Antibody Fv variants against a CBS domain-containing protein

The target is a CBS domain-containing protein from Actinomycetota: MGTLADIVNPDFLTVAPEDTLGEVAERMTQKNVGAVVVKDFGRLIGILTERDMLRAMAARVHTSDARVRQFMTADPITAGADTDLEQAAQIMLDNGFRHLPVVDGATVLGVVSLRRVLGGRRRKPANEPVSEMAPGSAPAPEAA

The starting Fv, numbered sequentially along each chain: VH: QVQLQESGPGLVKPSETLSLTCTVSGFSISGKKWHWVRQAPGKGLEWLGVINTKGLALYNTPFTSRLTISVDTSKNQFSLKLSSVTAADTAVYYCARSGGNELPHWGQGTLVTVSS VL: EIVLTQSPDFQSVTPKEKVTITCRASQSVDKYLHWYQQKPDQSPKLLIKHASTLESGIPSRFSGSGSGTDFTLTINSLEAEDAATYYCQQGYDSPLTFGQGTKLEIK

The two are predicted to dock like this:
Amino acid sequence: MGTLADIVNPDFLTVAPEDTLGEVAERMTQKNVGAVVVKDFGRLIGILTERDMLRAMAARVHTSDARVRQFMTADPITAGADTDLEQAAQIMLDNGFRHLPVVDGATVLGVVSLRRVLGGRRRKPANEPVSEMAPGSAPAPEAA
Amino acid sequence: QVQLQESGPGLVKPSETLSLTCTVSGFSISGKKWHWVRQAPGKGLEWLGVINTKGLALYNTPFTSRLTISVDTSKNQFSLKLSSVTAADTAVYYCARSGGNELPHWGQGTLVTVSS
Amino acid sequence: EIVLTQSPDFQSVTPKEKVTITCRASQSVDKYLHWYQQKPDQSPKLLIKHASTLESGIPSRFSGSGSGTDFTLTINSLEAEDAATYYCQQGYDSPLTFGQGTKLEIK
Repeated sequence: MGTLADIVNPDFLTVAPEDTLGEVAERMTQKNVGAVVVKDFGRLIGILTERDMLRAMAARVHTSDARVRQFMTADPITAGADTDLEQAAQIMLDNGFRHLPVVDGATVLGVVSLRRVLGGRRRKPANEPVSEMAPGSAPAPEAA
Repeated sequence: QVQLQESGPGLVKPSETLSLTCTVSGFSISGKKWHWVRQAPGKGLEWLGVINTKGLALYNTPFTSRLTISVDTSKNQFSLKLSSVTAADTAVYYCARSGGNELPHWGQGTLVTVSS
Repeated sequence: EIVLTQSPDFQSVTPKEKVTITCRASQSVDKYLHWYQQKPDQSPKLLIKHASTLESGIPSRFSGSGSGTDFTLTINSLEAEDAATYYCQQGYDSPLTFGQGTKLEIK
């Protein structure tokens, strides 16, 4: 029975609420991540995703002026590291989001994607099956 | 053209309360974070704390029992009160506005001397 | 609390020389490291924000680099007016902290 602790990548990107969207997009691209944790004074205050960036582009904002706090999801739903992968998937599907911050108390451990949570539920391949869940099988679009 | 100006008594007796006000002009105080920083003569910079316009403040650890930062949006001002002062509290006190958590705008500073 | 240690504490320099000041953080502050210049009897002046972004109005001879724990402020061709004390500051975690300062003087 797998948990979020088993799949979370501790090498996650943290940004500040007053960073510009352009700066953050550049860092997301360089680090190849789909979501970032937003912190202020060491506290988790939000999450910003590629979908939020797309929404900003649709709004025609100047990415050198628009700030993370204007487009982030504030006070996001989080899950503890001991949350099992089935429960994590259910939380994400029920709430319509593709990225979930993983915490241990007040400490942020990282962000998991729904794709990774669903892929992590695949266990016990008896003989190396060559067929796996396709990376592009995304759930319904995230809530804003 | 943001301007910050500290005001208050330049001399405070030991054990009394140091009280300063920062008046902000050219910019609305709302929606930003406002800091107090001090510098003892010949010493480095010491961050005291920050407040937002909802009245939520964070203080540097040594000052949590003595320091109160407050904001008055109707006067476009924020204030510092430091109780039970000693000679160690003699310093130039600066108010500042943050961008994110860097400080692009500072007042000119006001020297407060704690002496009998 | 994140401790910032600057090096050197003091440096006497000749005009036109390249000057390098370092700031080391006791733990990662990502890119949230900022540099200030303070001349005698003046308020600090923001030079560099977010490790490497030059603040508007600051001469291009100033530059910053680094991330995580190790940061550098560079003055490529020192001018006489650059004689001042320089501070680094982290904005990553509470409490905000400053380095102890680096004083530059002209020989």

All structures here are models, and every effect on binding is predicted from them rather than measured.

1. Adding heavy-chain G55Y + light-chain D93Q to the starting Fv should make binding tighter. Light-chain Asp93 hydrogen-bonds to the backbone of target Gly42, whereas Gln93 rests against that residue, and neighbouring Ser94 gains a main-chain hydrogen bond with target Phe41. Heavy-chain Trp47 loses its contact with Phe41, and heavy-chain position 55 has no consistent contact as either glycine or tyrosine. The light chain may now fit this target loop better, though the pair does not tell us which substitution is responsible. This candidate becomes the parent.

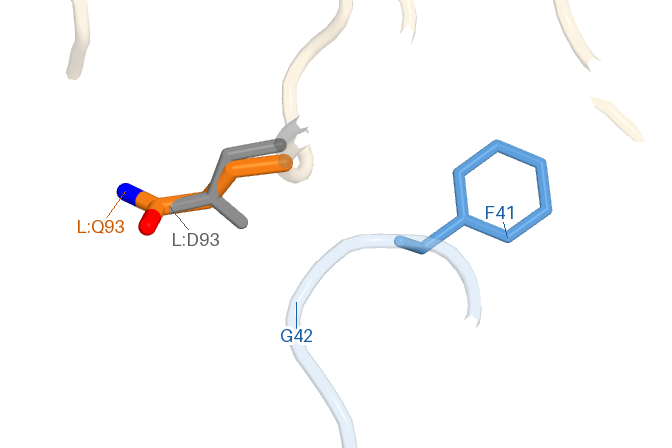
Light-chain D93Q beside target Phe41 and Gly42, with the old side chain gray, the new one orange and target residues blue. In every panel, a dashed line is a polar contact in that particular model; the text goes by what most predictions agree on, which may be fewer bonds.

2. Next comes heavy-chain N101M, and predicted binding is greatly diminished. In the parent, this CDR-H3 asparagine hydrogen-bonds to target Asp40 and lies against target Phe41. With methionine, the Fv cannot be placed reliably on the target. A longer, nonpolar side chain probably fits badly so near a carboxylate, and the parent keeps Asn101.

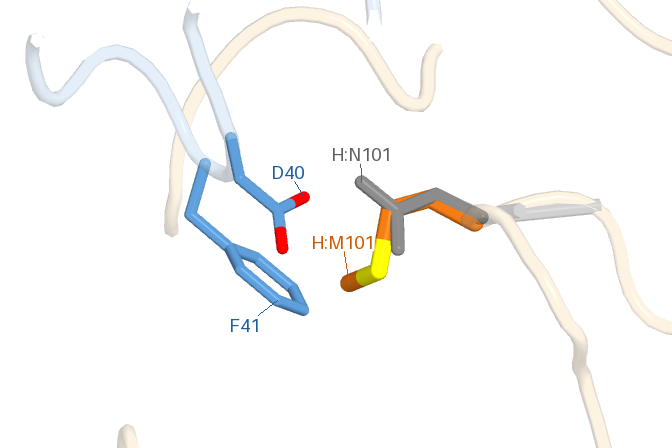
Heavy-chain N101M overlaid on the parent's pose, with target Asp40 and Phe41.

3. Under light-chain D30H, computed affinity falls sharply. Asp30, in CDR-L1, forms a salt bridge with Arg27 on a target helix, and the histidine candidate has no dependable binding geometry. Histidine is bulkier and mostly neutral, so loss of the charge pair is the likely cause. The aspartate stays.

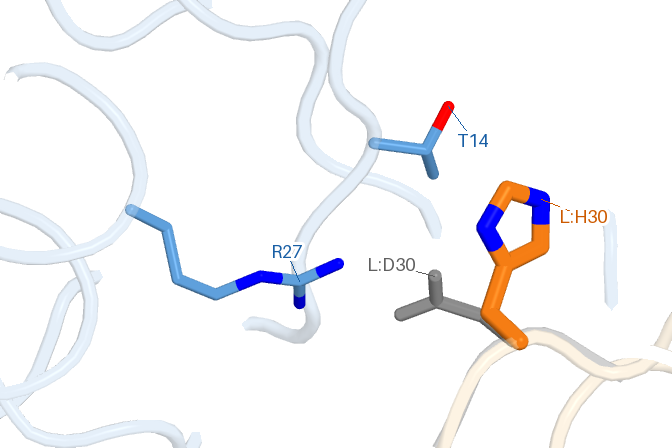
Light-chain D30H superimposed on the parent complex, with target Thr14 and Arg27.

4. With heavy-chain G100H in place, the Fv is predicted to fall far short of the parent. Gly100 in CDR-H3 only grazes target Glu18, yet replacing it leaves the docking uncertain. There may be no room for a side chain, or the loop may need backbone angles that only glycine adopts easily. The substitution is dropped.

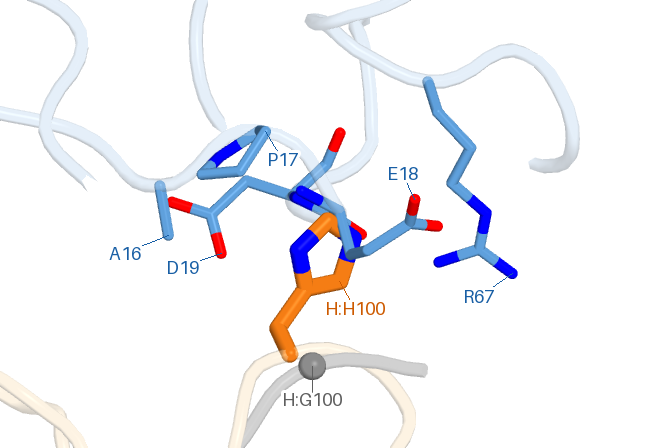
Heavy-chain G100H laid onto the parent's pose, near target Ala16, Pro17, Glu18 and Asp19.

5. Introducing heavy-chain G99A + light-chain Y32I should make binding much weaker. Heavy-chain Gly99 just brushes target Glu18. Light-chain Tyr32 does far more, lying against target Val15, Ala16 and Asp19 and hydrogen-bonding to Asp19 and the Ala16 backbone. The candidate gives no trustworthy complex. Isoleucine has neither the ring nor the hydroxyl of tyrosine, but the added methyl in CDR-H3 could also do harm, and the effects cannot be separated here. Neither is kept.

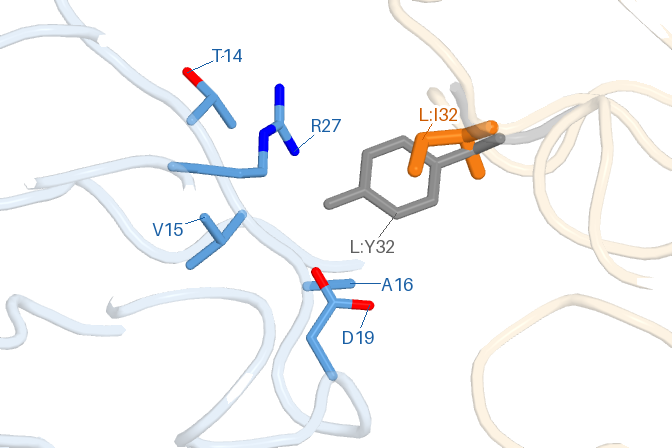
Light-chain Y32I overlaid on the parent's pose, with target Val15, Ala16 and Asp19 among the residues drawn.

6. Here the substitution is heavy-chain L56P, and modelled binding is enhanced. Neither leucine nor proline at this CDR-H2 position holds a steady contact with the target, so the contacts do not explain the gain. Proline restricts the backbone and might settle the loop in a useful conformation. L56P is carried forward into the new parent.

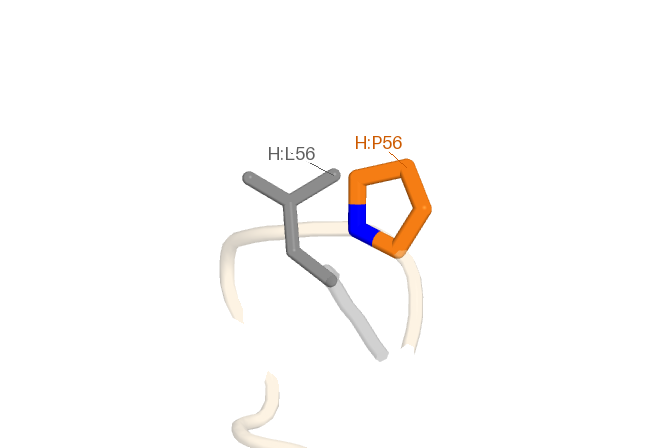
Heavy-chain L56P, with no target residue near enough to be drawn.

7. Under light-chain Q93D, expected affinity goes down. Gln93 only skims target Phe41 and Gly42 in the current parent. Restoring aspartate brings back its hydrogen bond to the Gly42 backbone, along with the contact between heavy-chain Trp47 and Phe41, but light-chain Ser94 loses its main-chain bond to Phe41. This reversion isolates position 93 and shows that glutamine contributes in its own right, perhaps by letting the two backbones pair. The parent retains Gln93.

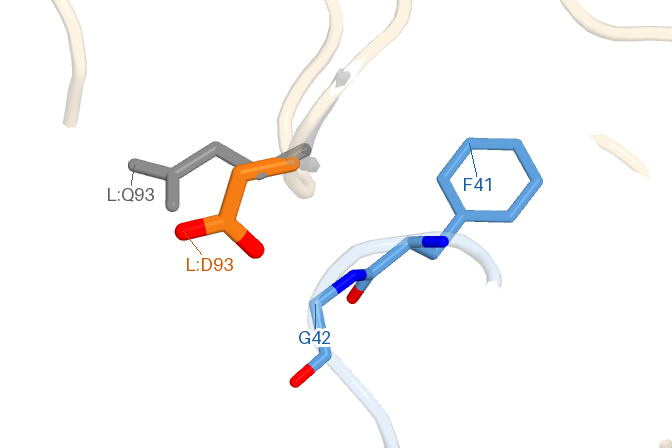
Light-chain Q93D next to target Phe41 and Gly42.

8. With heavy-chain N101L, the candidate is predicted to underperform the parent by a wide margin. Asparagine's contacts with target Asp40 and Phe41 give way to a complex that cannot be modelled with confidence. Leucine is close to asparagine in size and branching, so methionine's length is unlikely to be the whole story at this position. Both results suggest a preference for a compact polar group, and Asn101 remains.

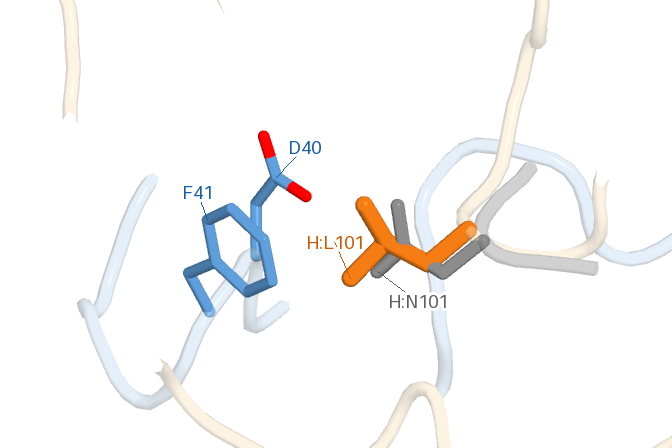
Heavy-chain N101L with target Asp40 and Phe41.

9. Putting heavy-chain G100R into the parent should weaken binding severely. Gly100 sits at the edge of target Glu18, so one could imagine arginine forming a salt bridge there, but no credible bound arrangement emerges. As with histidine, crowding or a distorted CDR-H3 is the plausible reading, and a complementary charge does not appear to compensate. Glycine is retained.

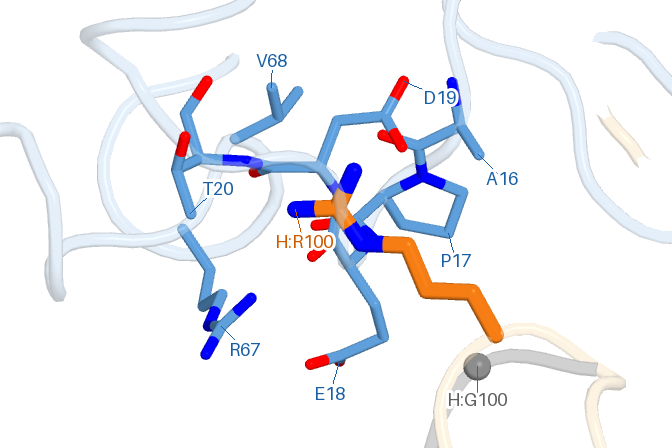
Heavy-chain G100R superimposed on the parent complex, near target residues including Glu18, Asp19 and Arg67.

10. The next candidate carries light-chain D30N + Y92F, and its computed binding is greatly reduced. In the parent, Asp30 pairs with target Arg27, while Tyr92 makes a main-chain hydrogen bond with target Gly42. The candidate's own placement is too uncertain to read. Phenylalanine could in principle keep a main-chain bond, whereas asparagine keeps aspartate's shape but loses its charge. Together with D30H, that casts suspicion on position 30, although Y92F is not tested alone. The parent is unchanged.

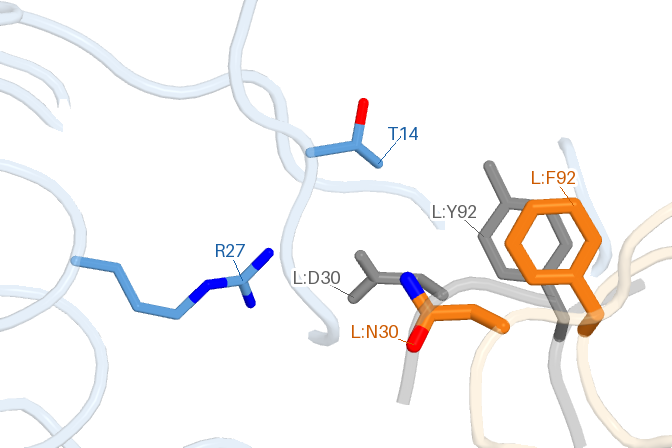
Light-chain D30N + Y92F, shown with target Thr14 and Arg27.

11. Under light-chain Y32L, predicted affinity drops steeply. The parent's tyrosine lies against target Ala16 and Asp19, hydrogen-bonding to the backbone of the first and also to the second. With leucine, the Fv finds no well-defined position. This time the tyrosine is replaced alone, and the result agrees with the isoleucine candidate: aliphatic bulk seems a poor substitute for a flat ring with a hydroxyl on this polar loop. Tyr32 stays.

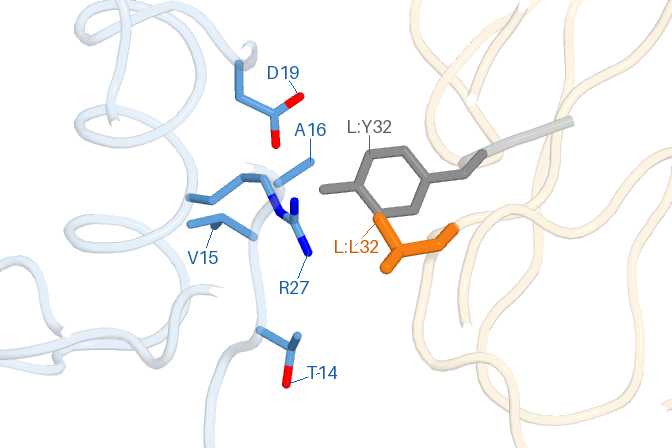
Light-chain Y32L with target Thr14, Val15, Ala16, Asp19 and Arg27.

12. With heavy-chain K33P in place, the Fv is expected to outperform the parent. Lys33 in CDR-H1 forms a salt bridge with target Asp40 and leans on target Phe41, and proline keeps only the Phe41 contact. Heavy-chain Asn101 also loses its hydrogen bond to Asp40, and heavy-chain Leu58 and light-chain Ser94 stop packing against Phe41. In return, the backbone of heavy-chain Pro56 gains a hydrogen bond to target Arg43. The contacts alone hardly account for an improvement, but a compact, rigid ring may seat Phe41 at less cost than a flexible lysine that must shed water. The result also suggests that the value of Asn101 goes beyond its bond to Asp40. This candidate becomes the parent.

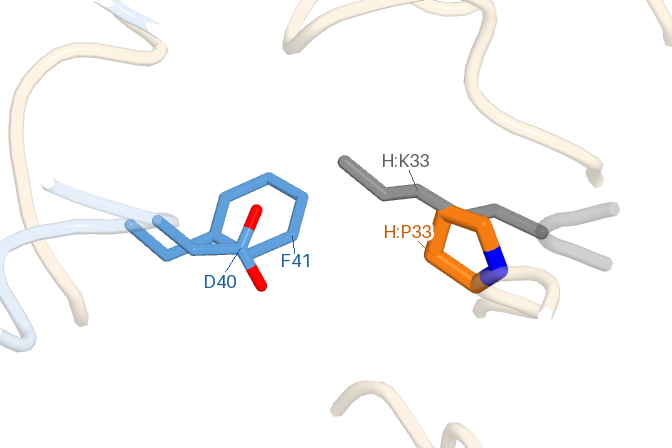
Heavy-chain K33P beside target Asp40 and Phe41.

13. Adding heavy-chain P33L + light-chain S94R should make binding far weaker. Both parent residues engage target Phe41, Pro33 by packing and Ser94 through a main-chain hydrogen bond, and the candidate yields no reliable model of the interface. Larger side chains could crowd the phenylalanine from either chain, so neither substitution can be singled out. Both are set aside.

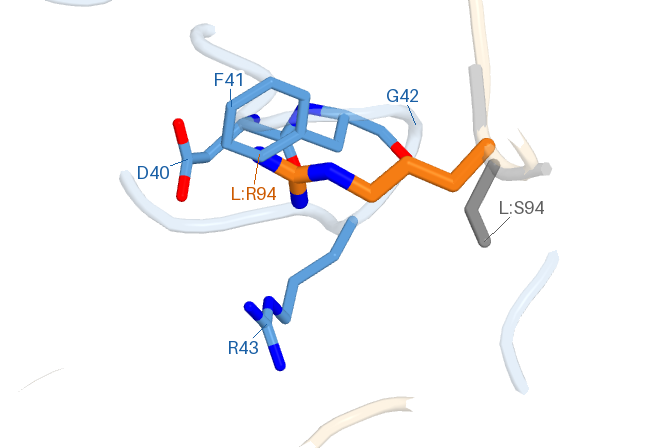
Light-chain S94R laid onto the parent's pose, with target Asp40, Phe41, Gly42 and Arg43.

14. Here light-chain S94M is examined alone, and predicted binding is strongly diminished. Serine's hydrogen bond to target Phe41 uses the main chain, which methionine also has, yet the docking becomes unreliable. Close approach of the two backbones probably requires a small side chain, which would fit the arginine candidate too. The parent keeps Ser94.

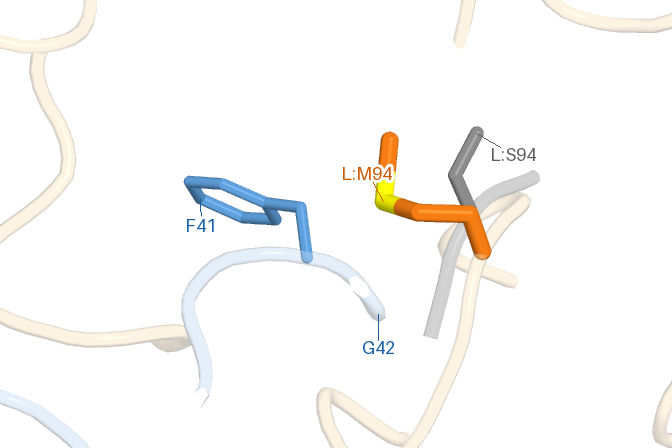
Light-chain S94M next to target Phe41 and Gly42.

15. Under heavy-chain N52D, modelled affinity holds about steady. Asn52 in CDR-H2 has no persistent target contact, while aspartate puts a negative charge close to target Asp40. Any repulsion appears to cost little, perhaps because solvent or nearby target Arg43 offsets it. With no clear gain, the parent stands.

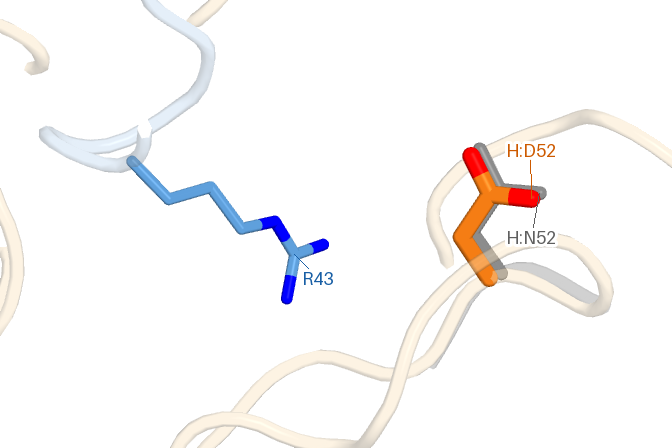
Heavy-chain N52D with target Arg43.

16. With heavy-chain S98F, the candidate is predicted to bind much less well than the parent. Ser98 in CDR-H3 makes only glancing contact with target Phe41. The new ring packs against target Glu18 instead, and heavy-chain Leu58 regains its contact with Phe41. These added contacts do not explain the loss, but a large nonpolar ring beside a carboxylate may be costly, or may strain a loop built from small residues. Serine is kept.

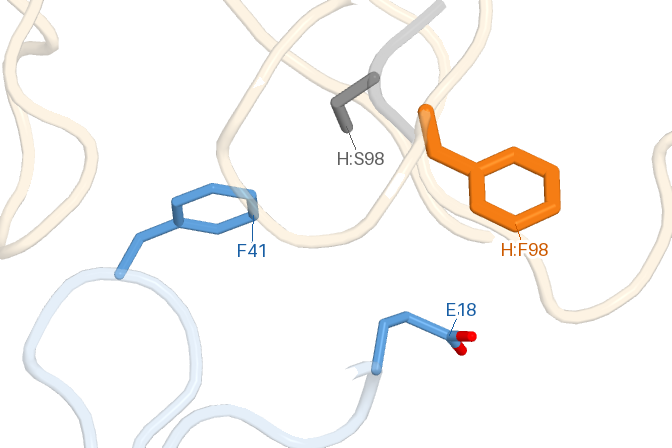
Heavy-chain S98F with target Glu18 and Phe41.

17. Adding heavy-chain P104D should make little difference to binding. Neither proline nor aspartate at this end of CDR-H3 contacts the target consistently. Heavy-chain Leu58 again picks up target Phe41, without evident benefit. The position seems to lie outside the working interface, and the substitution is not carried forward.

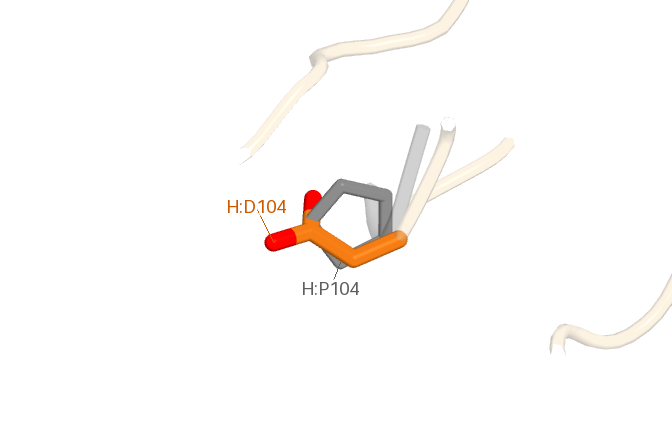
Heavy-chain P104D, with no target residue close enough to show.

The best design of the series carries heavy-chain K33P + G55Y + L56P and light-chain D93Q: VH: QVQLQESGPGLVKPSETLSLTCTVSGFSISGKPWHWVRQAPGKGLEWLGVINTKYPALYNTPFTSRLTISVDTSKNQFSLKLSSVTAADTAVYYCARSGGNELPHWGQGTLVTVSS VL: EIVLTQSPDFQSVTPKEKVTITCRASQSVDKYLHWYQQKPDQSPKLLIKHASTLESGIPSRFSGSGSGTDFTLTINSLEAEDAATYYCQQGYQSPLTFGQGTKLEIK

It is predicted to bind far better than the starting Fv, and its interface is modelled with confidence. In this complex, heavy-chain Tyr55 lies against target Arg43 and Ile45, heavy-chain Leu58 also meets Arg43, and light-chain Lys31 forms salt bridges with target Asp19 and Glu23.

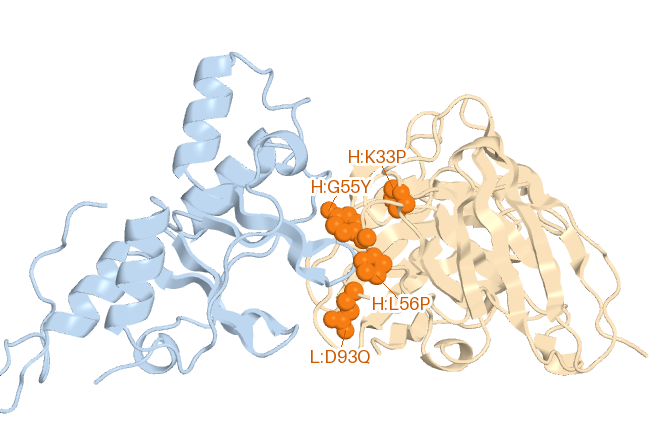
The whole final complex, with the target pale blue, the Fv pale orange and the side chains that differ from the start as orange spheres.

The predictions favor a binder that fits closely around target Phe41, using heavy-chain Pro33, His35, Val50 and Asn101 with light-chain Leu96. Proline is preferred to lysine at heavy-chain 33, even at the price of a salt bridge, and a compact polar residue suits heavy-chain 101. Light-chain Tyr92 and Ser94 pair with the backbone of target Gly42 and Phe41, an arrangement that does best with glutamine at 93 and a small side chain at 94. CDR-L1 holds a second patch, where the models favor a negative charge at light-chain 30 for target Arg27 and tyrosine at light-chain 32 for target Ala16 and Asp19. Near target Arg43, heavy-chain Pro56 is favored, while the separate contribution of its neighbour Tyr55 is untested.

The changes to avoid, on these predictions, are bulky residues at heavy-chain 98 and 100 or light-chain 94, nonpolar replacements for heavy-chain Asn101 or light-chain Tyr32, and loss of the charge on light-chain Asp30.